User: The target is a CHRD domain-containing protein from the Terrabacteria group: MSARARRTVAGLTAAALLTLTLAPGAAAGGRPFTTDLTGEAEVSATGVPNQGDLDGFGTAELTINPGLGQVCWSIEVSDVETITAAHIHVSPVISAGPVVVPLNPYASGCVDVDRELALAIIHDPSAYYVNVHNATYPAGALRGQLGR

The starting design is an 85-residue minibinder: QSLEEKVQELFAKARELIEAYGKDSSDAALYRAQLENLIKFAEEIRRNEHKPDYRVKLKALYDWLKKFVEALKNNDDPAIEATFQ

Backbone model:
Amino acid sequence: MSARARRTVAGLTAAALLTLTLAPGAAAGGRPFTTDLTGEAEVSATGVPNQGDLDGFGTAELTINPGLGQVCWSIEVSDVETITAAHIHVSPVISAGPVVVPLNPYASGCVDVDRELALAIIHDPSAYYVNVHNATYPAGALRGQLGR
Amino acid sequence: QSLEEKVQELFAKARELIEAYGKDSSDAALYRAQLENLIKFAEEIRRNEHKPDYRVKLKALYDWLKKFVEALKNNDDPAIEATFQ
Repeated sequence: MSARARRTVAGLTAAALLTLTLAPGAAAGGRPFTTDLTGEAEVSATGVPNQGDLDGFGTAELTINPGLGQVCWSIEVSDVETITAAHIHVSPVISAGPVVVPLNPYASGCVDVDRELALAIIHDPSAYYVNVHNATYPAGALRGQLGR
Repeated sequence: QSLEEKVQELFAKARELIEAYGKDSSDAALYRAQLENLIKFAEEIRRNEHKPDYRVKLKALYDWLKKFVEALKNNDDPAIEATFQ
């Protein structure tokens, strides 16, 4: 698969057989999610958008498996300072809300979660977001909702 | 004591602690804005209490409020600011 084919597949997100290049954990029964991470999506405590690193960008791929009680993730970032933390938060797109899953280390991993939380995210993914933080943006550098 | 009752008690305590900073304090204004955000979140989850994720959202709110109130009680500015994340 060429670099051009990978860019095309990323744009499609679908991944029919050869086109669904999810991590092995995702293929093992987790519900997959992909979101773009932007500074424009970060929102202040008072609901003001564009609070993150406007030059930065990233992507997050997650697998949420209620049967295993597990969240797995892979996060890539660019044009941001050193990441100090990453999380899943609960909030609709217009506001900020509390942490529900710490994602440590930020770049990739798996963590155990309550089955009820895993089901809640799958049921209403637009109510949850992934973000990353750094020293310059302690409230969040890049953010993306898990659903629309 | 129910989780709903615990949340109500934490909101009342947060209001009390923030008022102790005084009306014109810039710190009080920031903390009041954070409390208003938590109140909006609480109102949204109450409007949706029939949904299966209600308990999950209520627990997340409780955990957040508990950290916020404890930081306010201790006058621990770094800890208060950490709850804004």

How does it sit on the target?

Reply: Mainly through helices 2 and 3. Binder F41, K57 and W64 cover a strand surface formed by target V90, G97 and P98, while binder N37 hydrogen-bonds to the backbone of target A96. Binder D53 and V56 meet a target helix, and the terminal Q85 reaches target H133 and P138. All structures and binding effects here are computed, not measured.

User: The first trial puts A60→M + W64→M + Q85→M into the binder. What happens?

Reply: In the parent, meaning the best design so far, A60 grazes target V90, P98 and V100, W64 lies against target G97 and P98, and Q85 hydrogen-bonds to the backbone of target P138. The combination is predicted to weaken binding. No reliable placement emerges, but flexible methionine may be a poor substitute for tryptophan's flat ring.

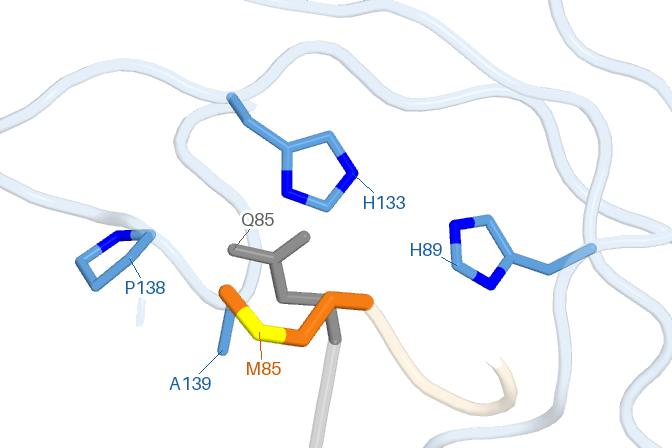
Binder Q85→M near target H133 and P138, with the old side chain gray, the new one orange and target residues blue. The close-ups each come from a single predicted structure, whose polar contacts are dashed; the text counts only contacts that most of the models share.

User: What about N37→L + A60→M + Q85→A?

Reply: Binder N37 and Q85 both hydrogen-bond to target backbone, and A60 sits at the edge of the strand surface. These mutations are expected to hurt. The binder's position becomes uncertain, possibly because leucine and alanine side chains cannot make those bonds.

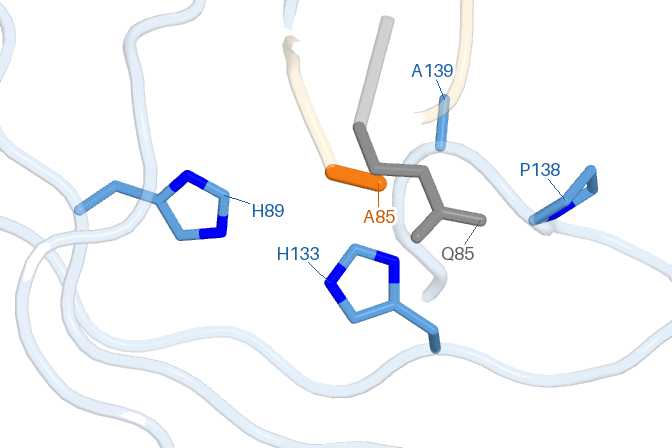
Binder Q85→A beside target H133, P138 and A139.

User: And F41→P + D53→L + F84→W?

Reply: Binder F41 rests on target V90 and P98, loop residue D53 meets target A120, and F84 in helix 4 skims target A139. The calculation disfavors this set and gives no dependable contacts. Proline lacks the backbone NH that a helix relies on, so it could distort helix 2.

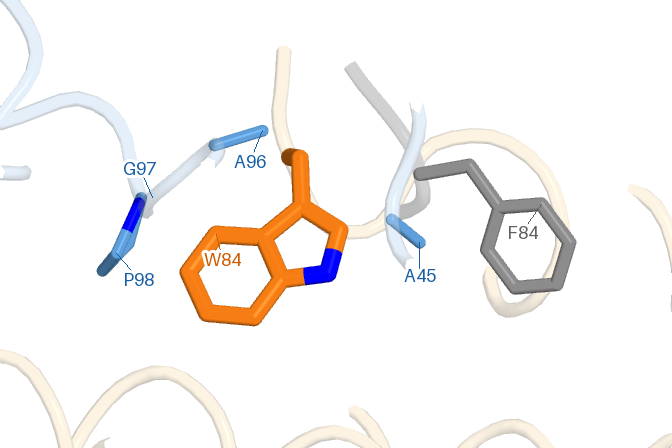
Binder F84→W with target A45, A96, G97 and P98.

User: How does F41→Y + P52→A fare?

Reply: The F41 ring covers target V90 and P98, while P52, in a binder loop, brushes target H123. The pair is computed to be unfavorable, with the bound arrangement unresolved. An added hydroxyl beside nonpolar residues or a looser loop could be responsible.

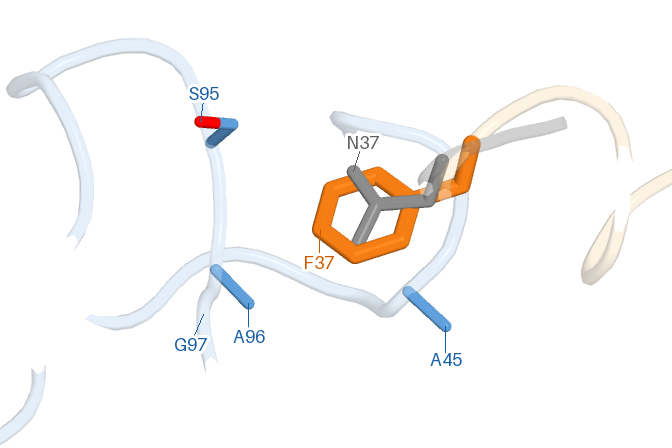
Binder N37→F, from the N37→F + K57→V + W64→I trial, near target S95 and A96.

User: Before that pair in the series comes N37→F + K57→V + W64→I, on the same parent. What is its result?

Reply: Binder N37 bonds to the backbone of target A96, K57 leans on target V90, and W64 covers target G97 and P98. Replacing them is predicted to weaken binding. The new contacts are uncertain, but losing a hydrogen bond while shortening two contacting side chains is a plausible cost.

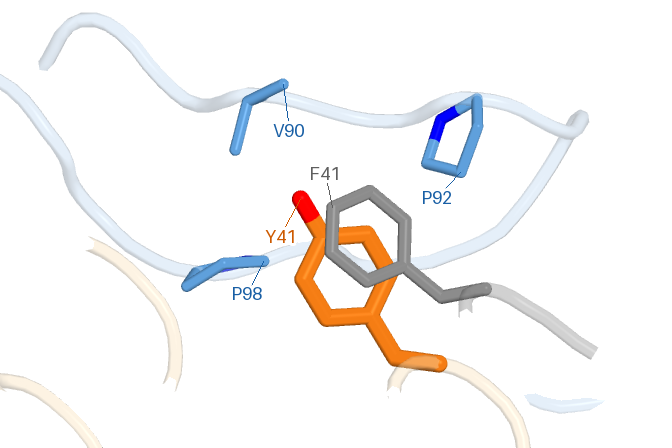
Binder F41→Y, from the F41→Y + P52→A trial, near target V90, P92 and P98.

User: What does D53→P + F84→M do?

Reply: Binder D53 touches target A120 and lies near the like-charged target D124, while F84 only just reaches target A139. This trial is expected to hurt, and the complex is poorly defined. Removing a possible repulsion is apparently not enough, perhaps because proline constrains the loop.

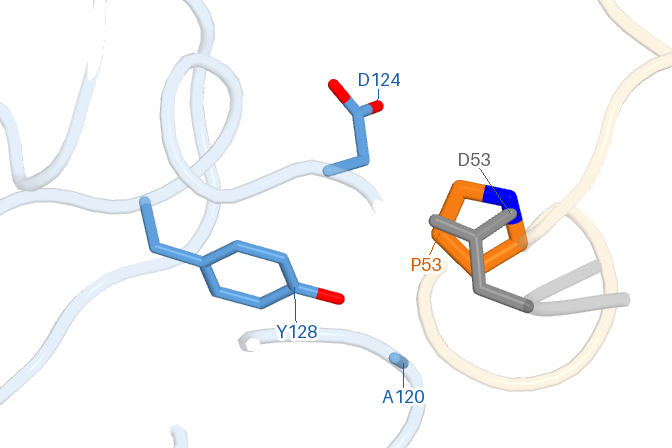
Binder D53→P beside target A120, D124 and Y128.

User: And K57→A + A60→V + Q85→R?

Reply: Binder K57 contacts target V90, A60 lightly touches the same surface, and Q85 meets target H133 and P138. The set is disfavored by the calculation, so the starting design remains the parent. Without a trustworthy placement, the cause is unclear, though alanine may be too short to reach target V90.

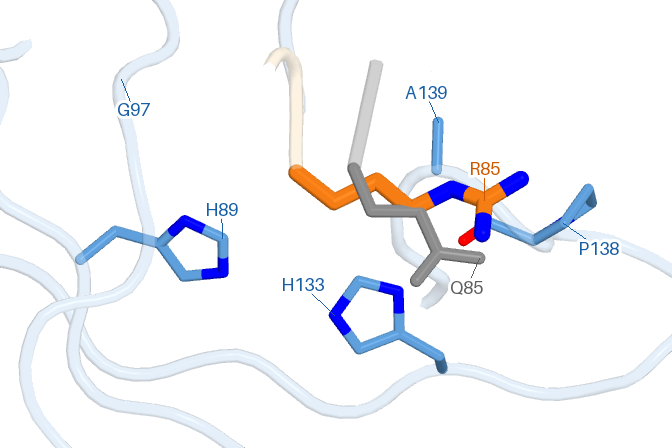
Binder Q85→R with target H89, H133, P138 and A139.

User: What comes of E19→A + R55→Q + Q85→Y?

Reply: Binder E19 in helix 1 and R55 in helix 3 have no lasting target contact, while Q85 touches target H133 and bonds to the backbone of P138. The combination is predicted to strengthen binding and becomes the parent. Y85 lies against target P138 and A139, and the other two still make no steady contact. Aromatic rings often stack well on proline, but this trial does not isolate tyrosine's contribution.

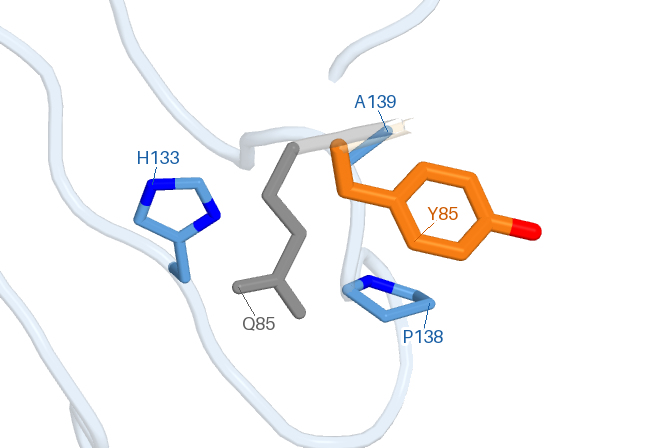
Binder Q85→Y near target H133, P138 and A139.

User: How about F41→Q + K57→Q + T83→V?

Reply: Binder F41 sits on target V90 and P98, K57 also meets V90, and T83 in helix 4 has no regular target partner. This trial is computed to be strongly favorable, and all three mutations carry forward.

Q41 touches target V93 and hydrogen-bonds to target S95 and the A96 backbone. Q57 keeps the V90 contact and adds a hydrogen bond to target D124, while V83 makes no steady contact. Binder N37 also gains hydrogen bonds to target S95 and the A45 backbone, along with contact to T46. Amides both donate and accept hydrogen bonds, which probably suits these hydroxyl and backbone groups, although no single mutation can take the credit.

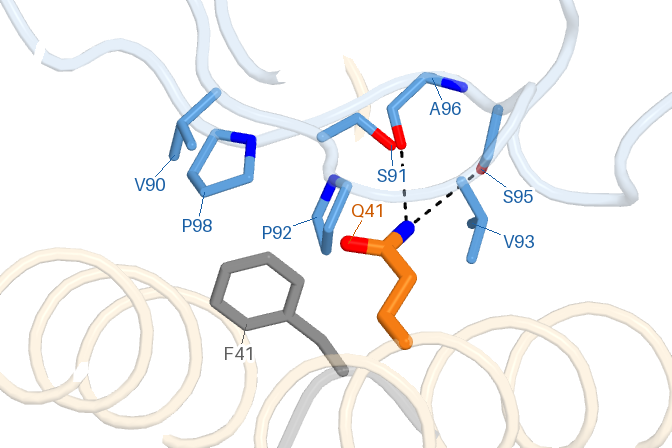
Binder F41→Q among target V90, V93, S95, A96 and P98.

User: What happens with A33→T + L61→F + Y85→V?

Reply: Binder A33 in helix 2 grazes target T46, L61 in helix 3 grazes target P98, and Y85 rests on target P138 and A139. The change is expected to hurt considerably. T33 sits closer against T46, F61 remains marginal and V85 keeps the same partners, but binder I45 loses its contact with target P92. That loss may reflect a disturbed fit along helix 2, though the contacts hardly explain so large a drop.

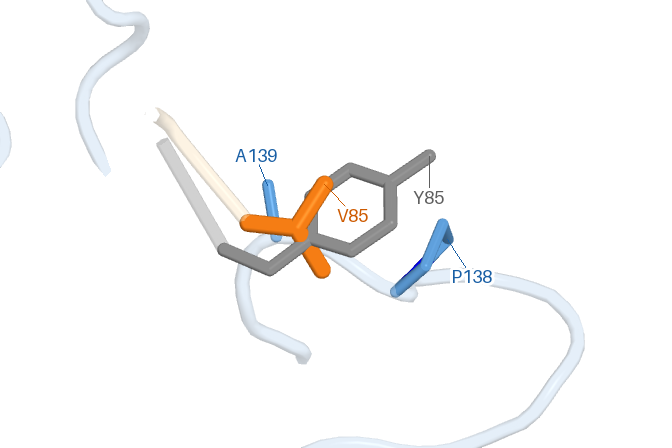
Binder Y85→V beside target P138 and A139.

User: And A33→V + Q34→E + Q41→R?

Reply: Binder A33 and Q34 brush the target loop around T46, and Q41 bonds to target S95 and A96. The calculation strongly disfavors the set and finds no convincing placement. Arginine is longer than glutamine and its side chain only donates hydrogen bonds, so it may not fit that network.

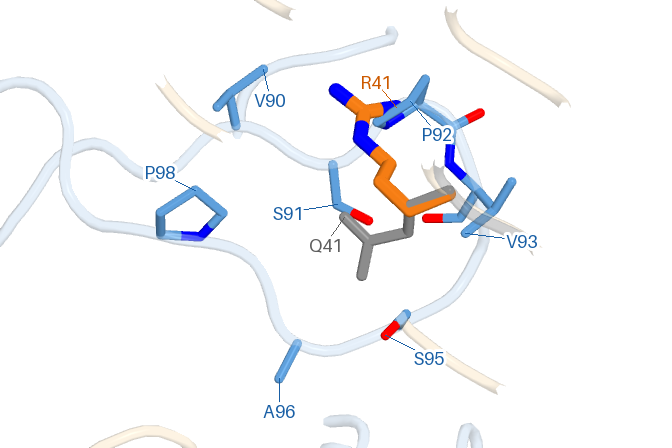
Binder Q41→R, laid onto the parent's pose, near target V93, S95 and A96.

User: What about Q41→F + E44→D + Q57→E?

Reply: Binder Q41 bonds to target S95 and A96, E44 in helix 2 lies along target P92 and V93, and Q57 bonds to target D124. These mutations are predicted to weaken binding sharply. The geometry is uncertain, but each has a possible cost: phenylalanine gives up the hydrogen bonds, aspartate has less reach, and glutamate puts a negative charge near target D124.

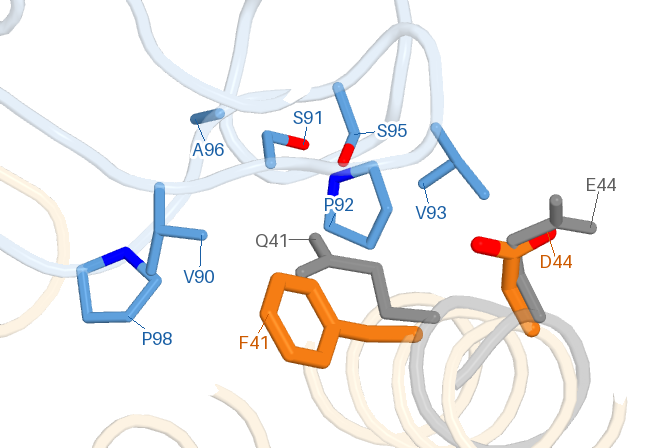
Binder Q41→F + E44→D with target P92, V93, S95 and A96.

User: How does L30→F + A33→R + D53→N turn out?

Reply: Binder L30 and A33 skim target T46. D53 now touches target A120 and D124 and hydrogen-bonds to target Y128. The result is computed to be highly unfavorable, with no reliable bound structure. Larger side chains might crowd the T46 loop, or asparagine might be a poorer partner for Y128.

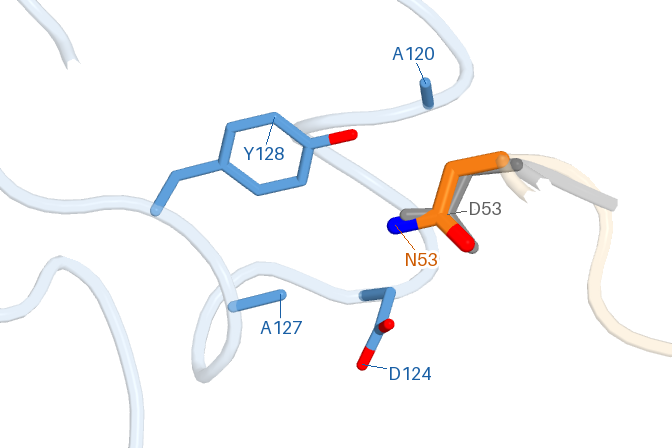
Binder D53→N, laid onto the parent's pose, beside target A120, D124 and Y128.

User: And L30→A + A33→R + L61→Y?

Reply: All three binder residues make only glancing contacts, L30 and A33 with target T46 and L61 with target P98. This trial is expected to hurt. Y61 settles against target V90 and P98, but the binder shifts, and neither A30 nor R33 keeps a steady contact. Binder R15 gains contact with target S95 and binder D53 bonds to target H123, while binder N37 loses target A45 and T46. The gains probably fail to repay the lost hold on that loop.

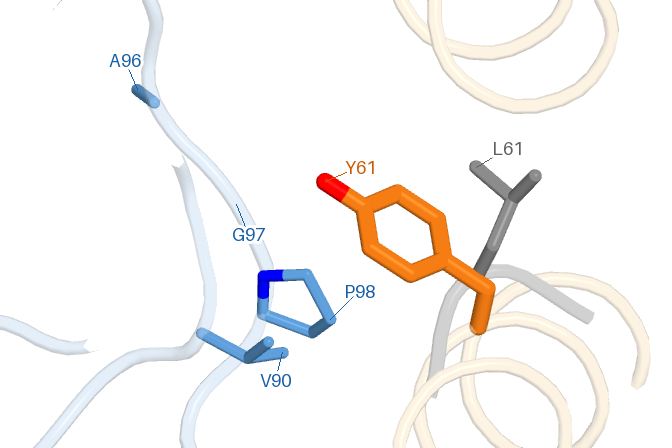
Binder L61→Y near target V90, A96, G97 and P98.

User: What does E4→R + Y85→Q do?

Reply: Binder E4 in helix 1 has no persistent target contact, and Y85 lies on target P138 and A139. The pair is favored by the calculation and carries forward. R4 has no steady contact either, and Q85 keeps the tyrosine's partners, so the contacts do not explain the gain. It does suggest that position 85 needs no aromatic ring.

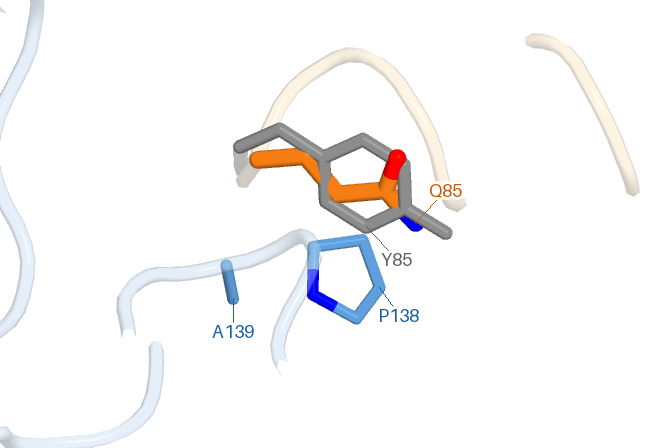
Binder Y85→Q beside target P138 and A139.

User: What is predicted for Q34→K + N37→K + R47→E?

Reply: All lie in binder helix 2. Q34 brushes target A45 and T46, N37 bonds to target S95 and the A45 backbone, and R47 has no consistent target partner. The set is expected to hurt badly, leaving the placement uncertain. Lysine probably cannot reproduce the short amide bridge that N37 makes between two target loops.

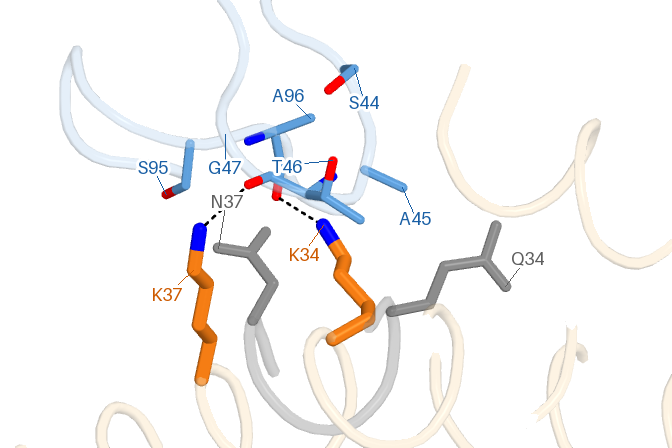
Binder N37→K + Q34→K with target A45, T46, S95 and A96.

User: And Q41→D + A60→L + F84→Y?

Reply: Binder Q41 bonds to target S95 and A96, A60 grazes target V90, P98 and V100, and F84 now rests on target A45. The combination is predicted to weaken binding greatly, and no dependable complex results. Aspartate is shorter than glutamine and lacks its donor group, and leucine may crowd the strand surface. Either could contribute.

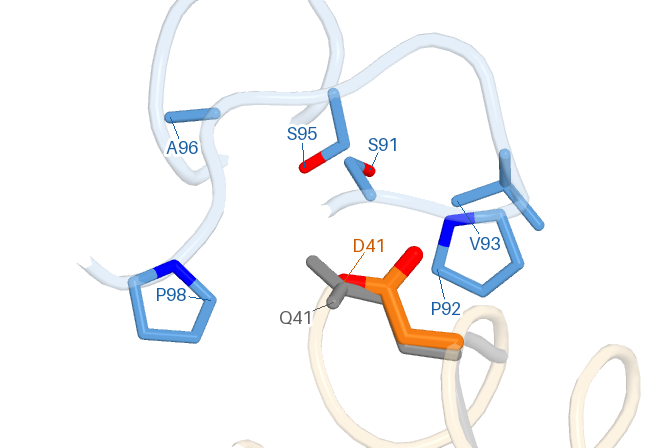
Binder Q41→D, laid onto the parent's pose, near target V93, S95 and A96.

User: Which design comes out best overall?

Reply: The one carrying E4→R + E19→A + F41→Q + R55→Q + K57→Q + T83→V. It is computed to be far more favorable than the start, and its interface is predicted with confidence.

Its sequence is: QSLREKVQELFAKARELIAAYGKDSSDAALYRAQLENLIKQAEEIRRNEHKPDYQVQLKALYDWLKKFVEALKNNDDPAIEAVFQ

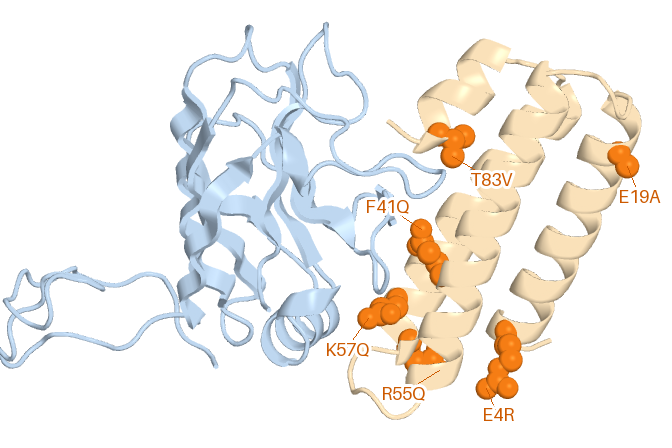
The whole final complex, with the target pale blue, the binder pale orange and side chains that differ from the start as orange spheres.

User: What does this target want from a binder?

Reply: The predictions favor neutral amides at three central binder positions. N37 links target A45 and S95, Q41 bonds to target S95 and A96, and Q57 touches target V90 and P92 while bonding to D124.

Packing surrounds these bonds. Binder W64 lays a broad ring across target A96, G97 and P98, binder E44 and I45 meet target P92, and binder F84 meets target A45. At the helical end of the site, binder V56 touches target E116 and A120, binder K51 forms a salt bridge with target D124, and binder D53 bonds to target Y128. Both glutamine and tyrosine appear at binder position 85 in favored designs.

The calculation disfavors sets that replace the central amides with charged residues, shrink W64, replace D53, enlarge A33 or A60, or put proline in helix 2. Because every trial combines mutations, these preferences are inferences about each position.